Side-chain swaps in a nanobody against trans-3-hydroxy-L-proline dehydratase

Our target is trans-3-hydroxy-L-proline dehydratase (lhpH) from Colwellia psychrerythraea: MTKNIAQAAVKFEQWQPKIEQESYLTINSLECHTGGEPLRIITSGFPVLKGNTILAKANDCKQNYDQLRRALMFEPRGHADMYGAIITDAERDDSHFGAVFIHNEGYSSMCGHAVIALTKTAVESGVVARTGDVTQVVIDVPCGQIYAMAYSHNNVVKHVSFQCVPSFVYAKDQQVEVDGIGMVQFDIAYGGAFYAYVQASSLGLSLVPEQQEKLIAYGRKIKQAIIPQFEINHPTTAELSFLYGVIFIDDSPNQDVHSRNVCIFADGELDRSPTGSGVSGRIALHHAKQQIVLNETITIESILASSFSVRAIETVCFAGFDAVIPEVTGDAYVCGKGQWFINAEDPLKYGFLLR

Our starting nanobody, numbered sequentially along its chain, is: QVQLVESGGGLVQAGGSLRLSCAASNVDFDNYAMAWFRRAPGKEREFVAAISRIGMKTYYADSVKGRFTISRDHAKNTVSLQMNSLRPEDTAVYYCAIKYLWGYDSTPDQYDYWGQGTRVTVSA

Backbone model:
């Protein structure tokens, strides 16, 4: 039993929307982070999304309920760079459940940090029954079916691994002139999204939280300089033919890890995690440069010194590219439960962002 | 999937009564407003009655005011339509439908999910 911190706190804690008030919509969530990157897992109160596929359900949300995405992702219920998942029924008979990914800028087809948090919480909540120290969780997401493995000790999921899409080098040893920065060297690789990989030290950047504004500014400028000069063509899916972000790479002060990544993606968002699709592209680069062999695991840190481990588990030919299948491993933590009220009479009910 | 199952239809003489029920499953029913619509042979669906998500507001088509009463049971996830003083003109297939968000709507296109219907026949 929880004891109240003051006599008055009892009444504050007991507040509920009155049963006669029809203006309140109540939405419940499980609050997680993976390496510092947030995931709000929406569990009840949200409308049942239409569609026979997860992609169709995401489109239904976009077309008919986008204001609810804003209400949960923007201030005051969310914040800048907020991320969420809406739990759905599975699309496929052999999947455990489905998820629609939402964030400040819209919707995503796949998200590695979200897969890690969803897999952990699915096992620990009993959505997926444990099958020993290792439990497989199968999740339908907009881009397809994800197979994840939850690694437990004493009924606590300690880390999660999942296999990523075929990942490959698109272009090596490129350069571009960037106004206010100078000549920037980069490689382009795909690990679920196309990134430009840039050595941070070559630009006088340090991958530390104190430089987050400079890192975002540089990432935006570099991305904007690359886009008009380089044609990005996904070999099978035209909608993926764009440069998603810039990943700054540097050595880590921690000698027990390989290196550090900082991803500036979308419109200037900074990933607090090492970025699952980013480390997937990195492992493809390292394999193509003969810097690692299959099943050799490296650990990559984020700007917060949280880490993912990654290895290339096999080679494949993907639409003419020499690709690898990465396996990413990370940890997630449950940091809260949420009950969110959206009042129809609130002029700010659908949120706002002040960046 | 969301399922809405109507029951309680049948044959009744003019002046009689019927009670229709709609049971909802696989949905957070308390976040949905509900309506009854009906379709007579050769006609388009017409609005009959609606009830707000909490049940504090009810709405009726002019043709049924005073004769029909809509209610909902949040514990059972059901909505009922008590139909009294039935007329031959009330003969139709009755459908329940639900709509997420606030308010009600007399337009069928605004409803998200529908039941398959229950037939009511009122004999002269």
């Amino acid at each position: 039993m929880t004891k109240n911190i003051a006599q008055a706190a009892v009444k504050f804690e007991q507040w509920q929307p009155k049963i006669e008030q029809e203006s309140y919509l109540t939405i419940n969530s499980l609050e997680c982070h993976t390496g510092g990157e947030p995931l709000r897992i929406i569990t009840s109160g949200f409308p049942v999304l239409k569609g026979n596929t997860i992609l169709a359900k995401a489109n239904d949300c976009k077309q008919n309920y986008d204001q609810l995405r804003r209400a949960l992702m923007f201030e005051p219920r969310g914040h800048a760079d907020m991320y969420g998942a809406i739990i759905t029924d599975a699309e496929r008979d052999d999947s455990h459940f489905g998820a629609v990914f939402i964030h400040n800028e819209g919707y995503s087809s796949m998200c590695g940090h979200a897969v890690i948090a969803l897999t952990k919480t699915a096992v620990e909540s009993g959505v997926v029954a444990r099958t020993g120290d290792v439990t497989q969780v199968v999740i339908d997401v907009p881009c397809g079916q994800i197979y994840a493995m939850a690694y437990s000790h004493n009924n606590v999921v300690k880390h999660v691994s999942f296999q990523c899409v075929p990942s490959f080098v698109y272009a090596k040893d490129q350069q571009v002139e960037v106004d206010g920065i100078g000549m920037v060297q980069f490689d382009i690789a795909y690990g679920g999204a196309f990134y430009a990989y840039v050595q941070a030290s070559s630009l006088g950047l340090s991958l530390v939280p104190e430089q987050q504004e400079k890192l975002i500014a540089y990432g935006r400028k570099i991305k904007q300089a690359i886009i008009p000069q380089f044609e990005i063509n996904h070999p099978t899916t035209a909608e993926l033919s764009f440069l998603y972000g810039v990943i700054f790479i540097d050595d880590s002060p921690n000698q027990d890890v390989h290196s550090r990544n900082v991803c500036i993606f979308a419109d200037g968002e900074l990933d607090r995690s090492p970025t699952g699709s980013g480390v997937s592209g990195r492992i493809a680069l390292h394999h193509a440069k003969q810097q690692i062999v299959l099943n050799e695991t490296i650990t990559i840190e984020s700007i917060l010194a949280s880490s993912f481990s990654v290895r290339a588990i096999e080679t494949v030919c993907f639409a003419g590219f020499d690709a690898v299948i990465p396996e990413v491993t990370g940890d997630a933590y449950v940091c809260g439960k949420g009950q969110w009220f959206i009042n129809a009479e609130d002029p700010l009910k659908y949120g706002f962002l002040l960046r | 999937q969301v399922q809405l199952v109507e029951s309680g239809g049948g044959l009744v003489q003019a002046g009689g009564s019927l009670r229709l029920s709609c049971a909802a499953s696989n949905v957070d029913f308390d976040n949905y407003a509900m309506a009854w619509f009906r379709r007579a042979p050769g006609k388009e669906r017409e609005f009959v009655a609606a009830i707000s998500r909490i049940g504090m507001k009810t709405y009726y088509a002019d043709s049924v005011k005073g004769r029909f009463t809509i209610s909902r049971d949040h514990a059972k996830n059901t909505v009922s339509l008590q139909m009294n003083s039935l007329r031959p003109e009330d003969t139709a297939v009755y459908y329940c439908a639900i709509k997420y968000l606030w308010g009600y709507d007399s337009t069928p296109d605004q409803y998200d999910y529908w039941g398959q219907g229950t037939r009511v026949t009122v004999s002269a």

Every structure and binding outcome here is computed; none is measured.

Trial 1. Swapping Leu101 to Tyr in CDR3 yields a binder predicted to grip the target about as firmly as the starting design. The leucine has no lasting contact, whereas tyrosine rests against target Leu25 and hydrogen-bonds to target Tyr350. These added contacts bring no clear benefit, so the start remains our incumbent, the best design so far.

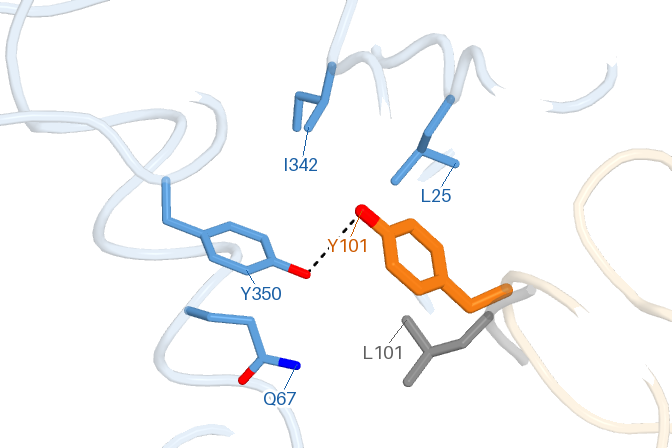
Leu101 to Tyr, with the old side chain in gray, the new one in orange, and target Leu25, Gln67, Ile342 and Tyr350 in blue. Throughout, dashed lines are the polar contacts of just the one model drawn; some don't hold up in repeat predictions, and the text doesn't count them.

Trial 2. Computationally, the binder carrying Leu101 to Glu binds comparably to the incumbent. Glutamate, like leucine, finds no steady partner. Aliphatic, aromatic and acidic side chains have now fared alike, suggesting that none contributes much here. We keep leucine.

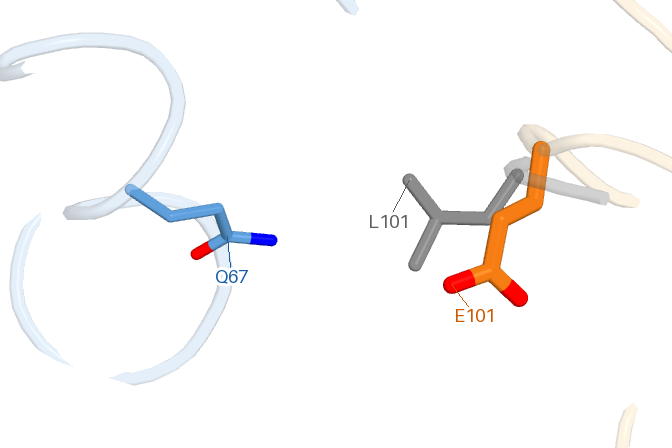
Leu101 to Glu, shown with target Gln67.

Trial 3. Next is Tyr100 to Leu in CDR3, and the predicted effect on binding is strongly unfavorable. The tyrosine lies against target Leu25, Phe46, Pro47, Tyr65 and Leu68, and hydrogen-bonds to the backbone of target Gly45. With leucine, the binder cannot be placed reliably, so we have no new contacts to inspect. This largely hydrophobic patch presumably needs a broad ring, and tyrosine stays.

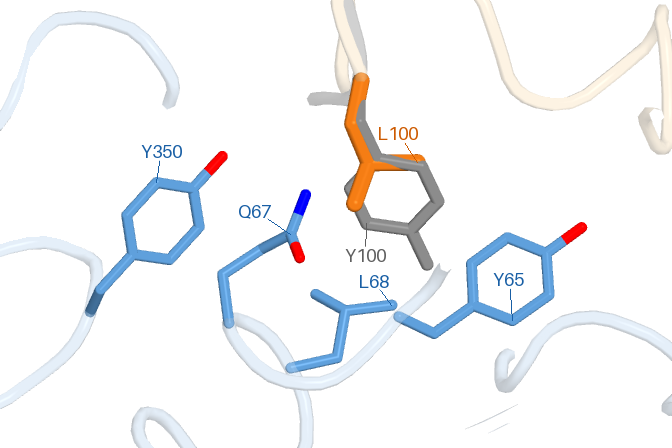
Tyr100 to Leu, with the old binder overlaid on the new pose and target Tyr65, Gln67, Leu68 and Tyr350 drawn.

Trial 4. Predicted binding strength for the Leu101 to Gly variant is higher than for the incumbent. Glycine only grazes target Leu25, but its neighbor Trp102 gains contact with target Lys349. Binder Asn31 also bonds to the backbone of target Thr26, and binder Arg53 meets target Leu25, although binder Met56 leaves target Glu20. Removing the side chain may give the loop room or flexibility to settle. We carry Gly101 forward.

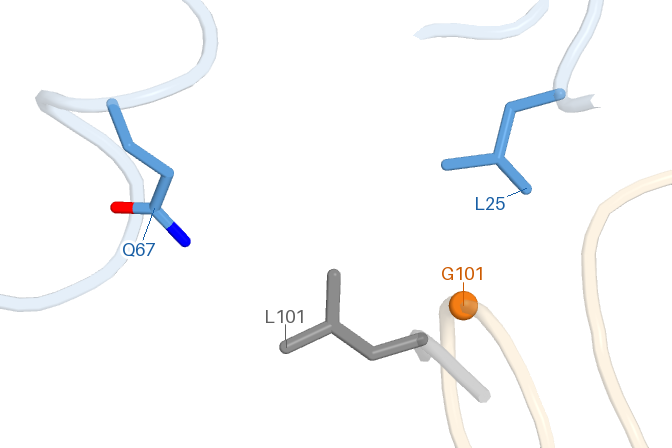
Leu101 to Gly, shown with target Leu25 and Gln67.

Trial 5. Ile54 to Ser, in CDR2, yields a binder expected to hold the target about as firmly as the incumbent. Isoleucine touches target Ile19 and Glu22. Serine gives up Ile19 but stays against Glu22 and adds a hydrogen bond to it. The polar gain plausibly offsets the lost packing, and the incumbent stands.

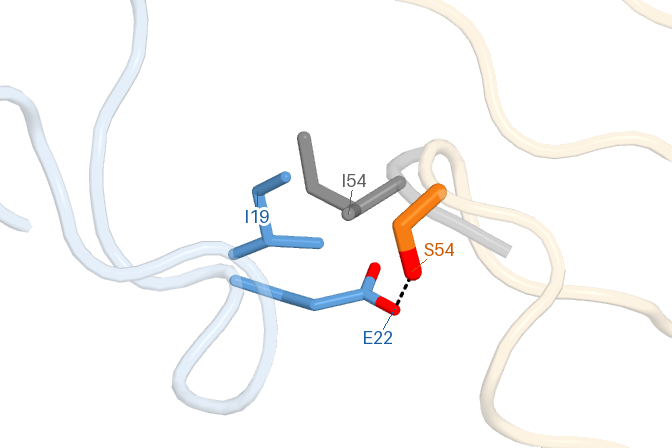
Ile54 to Ser, shown with target Ile19 and Glu22.

Trial 6. In the calculations, the binder carrying Tyr113 to Ile in CDR3 binds slightly less well than the incumbent. Tyrosine contacts target Val48 and Lys50 and hydrogen-bonds to the Val48 backbone. Isoleucine retains only the packing against Val48, probably because it is shorter and has no hydroxyl. We keep tyrosine.

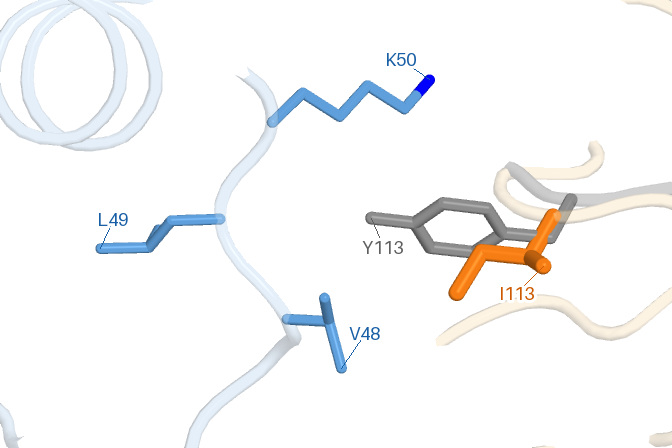
Tyr113 to Ile, shown with target Val48, Leu49 and Lys50.

Trial 7. For Ile54 to Thr, the computed verdict on binding is favorable. Like serine, threonine loses target Ile19 while touching and hydrogen-bonding to target Glu22. Binder Lys57 now meets that glutamate as binder Met56 lets go of it. Why should threonine outdo serine? Perhaps it helps to combine a hydroxyl with a branched shape like isoleucine's, though the contacts at this position cannot tell us. Thr54 joins the incumbent.

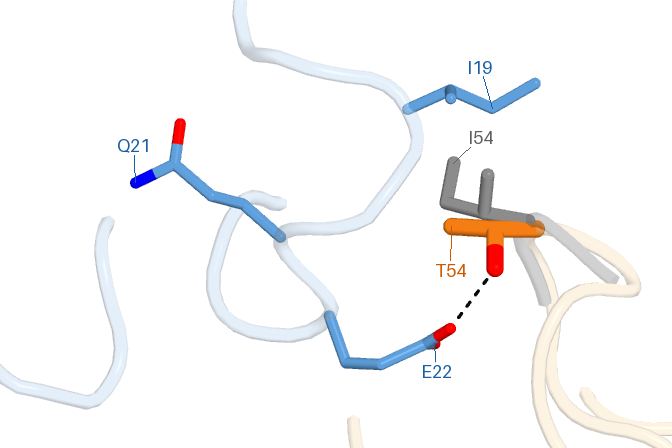
Ile54 to Thr, shown with target Ile19, Gln21 and Glu22.

Trial 8. With Val27 to Phe in CDR1 and Arg53 to Trp in CDR2, modelled binding strength is probably lower than for the incumbent. Phenylalanine touches target Val48, just as valine does. Tryptophan lies against target Glu22 and Tyr24 but lacks arginine's hydrogen bond to the Tyr24 backbone. That loss could matter, although we cannot separate the two swaps. Neither is kept.

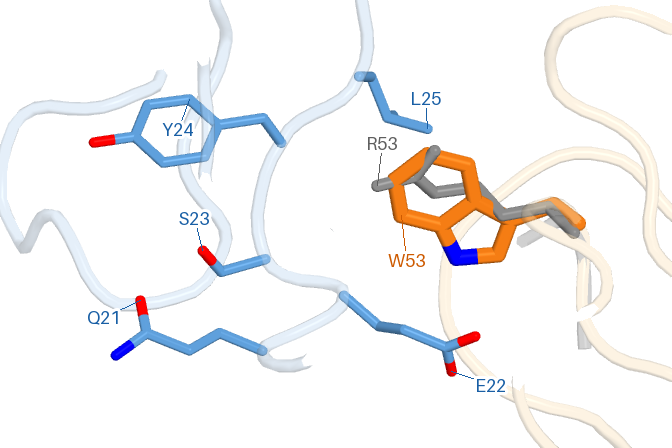
Arg53 to Trp, shown with target Gln21 through Leu25.

Trial 9. Pairing Thr54 to Asn with Trp102 to Ile in CDR3 yields a binder predicted to grip less firmly than the incumbent. Asparagine preserves a hydrogen bond to target Glu22 and adds one to the backbone of target Ile19. Tryptophan spans target Ser23, Leu25, Ile342, Ala344, Lys349 and Tyr350, and bonds to the Ser23 backbone. Isoleucine picks up target Tyr24 but loses that bond, along with Ile342, Lys349 and Tyr350. The smaller footprint is a plausible cause, but neither swap is tested alone. We drop both.

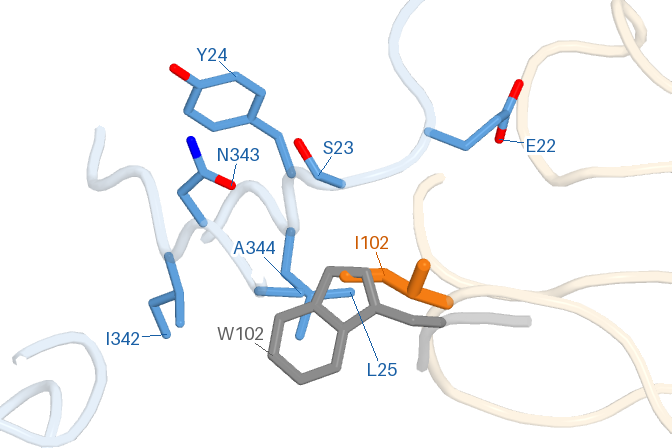
Trp102 to Ile, shown with target Glu22 through Leu25 and Ile342 through Ala344.

Trial 10. Computationally, the binder carrying Asn26 to Arg and Val27 to Tyr, both in CDR1, binds better than the incumbent. Asparagine only brushes target Val48, and arginine has no stable partner. Tyrosine keeps valine's contact with Val48 and extends to target Asp89, touching it and forming a hydrogen bond. A hydroxyl-tipped ring suits a hydrophobic residue near a carboxylate, but the result belongs to the pair. Both swaps go forward.

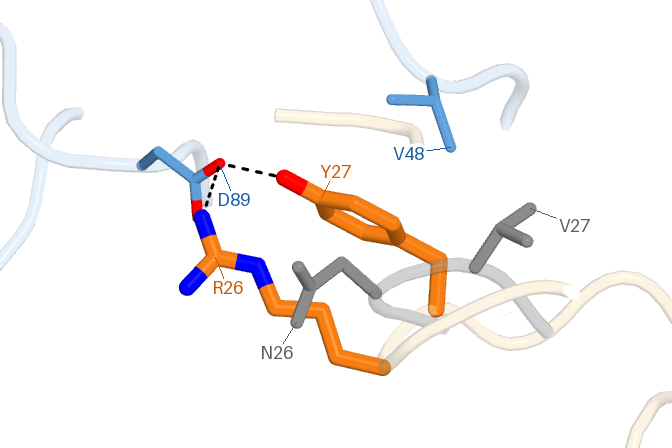
Asn26 to Arg and Val27 to Tyr, shown with target Val48 and Asp89.

Trial 11. We turn to Gly101 to Leu, and the predicted effect on binding is unfavorable. Glycine skims target Leu25, and leucine adds only a faint touch on target Gln67. Meanwhile binder Trp102 loses target Lys349, the contact it gained in trial 4. This supports the idea that glycine helps by letting its neighbor settle. Glycine stays.

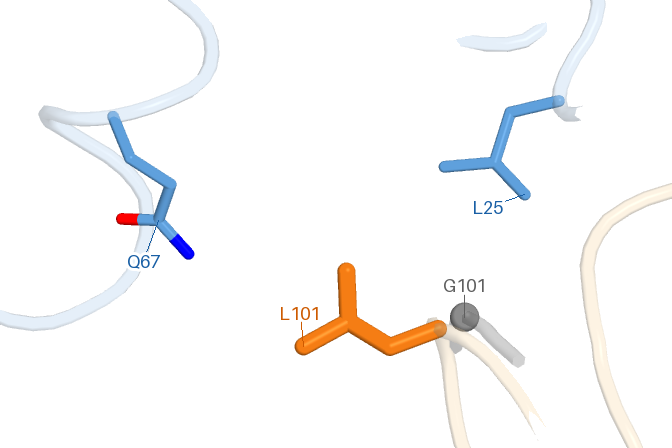
Gly101 to Leu, shown with target Leu25 and Gln67.

Trial 12. Computed binding strength for the Tyr27 to Asn variant is slightly lower than for the incumbent. Asparagine holds neither of tyrosine's target partners, Val48 and Asp89. Binder Arg26 and Gln1, respectively, pick them up, which may cushion the loss. Because this swap stands alone, it points to a modest contribution from Tyr27, which we retain.

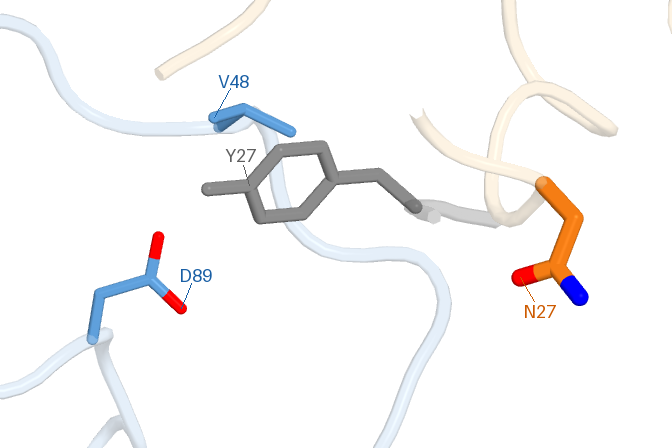
Tyr27 to Asn, shown with target Val48 and Asp89.

Trial 13. Arg26 to Asn together with Tyr100 to Arg yields a binder expected to grip far less firmly than the incumbent. No trustworthy arrangement of the complex emerges. In the incumbent, Arg26 has no persistent contact, while Tyr100 sits against target Leu25, Phe46, Pro47 and Leu68. Given trial 3, replacing that ring with a charged side chain is the likelier cause, though the pairing leaves this unproven. Neither swap is kept.

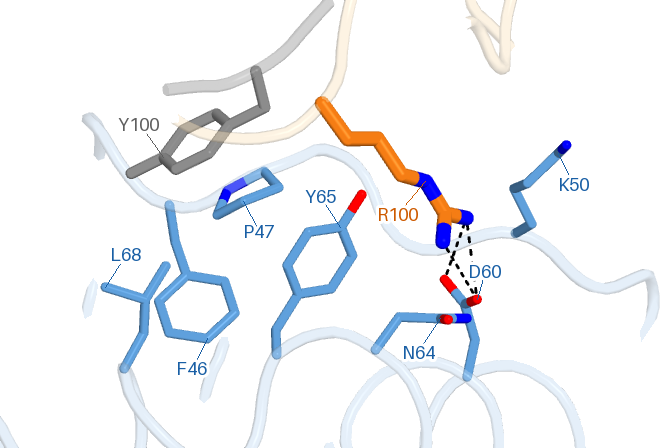
Tyr100 to Arg, shown with target residues including Phe46, Pro47, Tyr65 and Leu68.

Trial 14. As modelled, the binder carrying Tyr32 to Leu in CDR1 binds far worse than the incumbent. Tyrosine hydrogen-bonds to the backbone of target Val48, whereas leucine makes no lasting contact. Binder Tyr27 takes up a bond to that backbone and touches target Pro47, but abandons target Asp89. Tyr32 may therefore both anchor CDR1 and keep the loop in position. It stays.

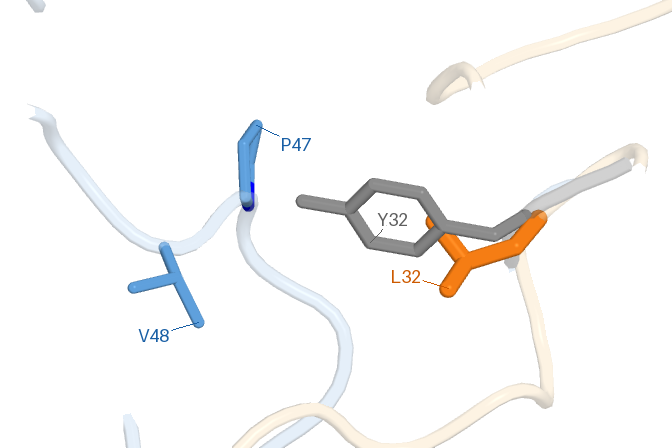
Tyr32 to Leu, shown with target Pro47 and Val48.

The best design overall comes from trial 10 and carries Asn26 to Arg, Val27 to Tyr, Ile54 to Thr and Leu101 to Gly. It is predicted to bind far better than the start, with a confidently modelled interface.

Its sequence is: QVQLVESGGGLVQAGGSLRLSCAASRYDFDNYAMAWFRRAPGKEREFVAAISRTGMKTYYADSVKGRFTISRDHAKNTVSLQMNSLRPEDTAVYYCAIKYGWGYDSTPDQYDYWGQGTRVTVSA

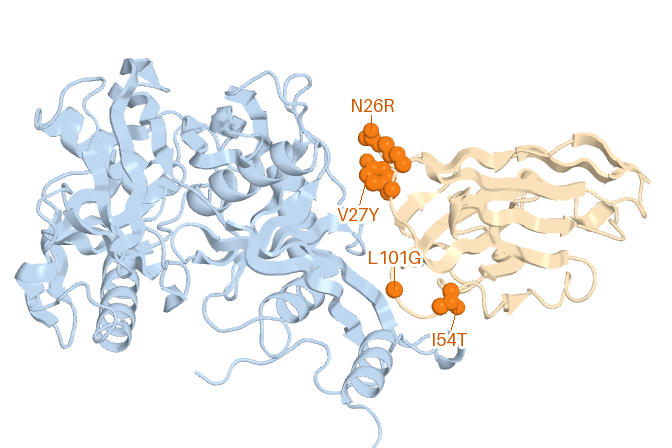
The final complex, with the target in pale blue, the binder in pale orange and the side chains that differ from the start as orange spheres.

So what does this target want? Above all, the predictions favor tyrosines at binder positions 100 and 32, one covering the hydrophobic patch around target Phe46 and the other bonding to the backbone of target Val48. Binder Tyr27 and Tyr113 add smaller benefits around that valine, reaching target Asp89 and Lys50, respectively.

The predictions also favor glycine at binder position 101 and threonine at 54, where a small, branched, polar side chain meets target Glu22. Binder Trp102 and, less certainly, Arg53 look worth keeping for their packing and bonds to the target backbone, though both are tested only in paired swaps. Binder Arg26 has no demonstrated role of its own.

They argue against trading the interface tyrosines for side chains without a ring, and against bulk at position 101, where even added contacts bring no predicted gain.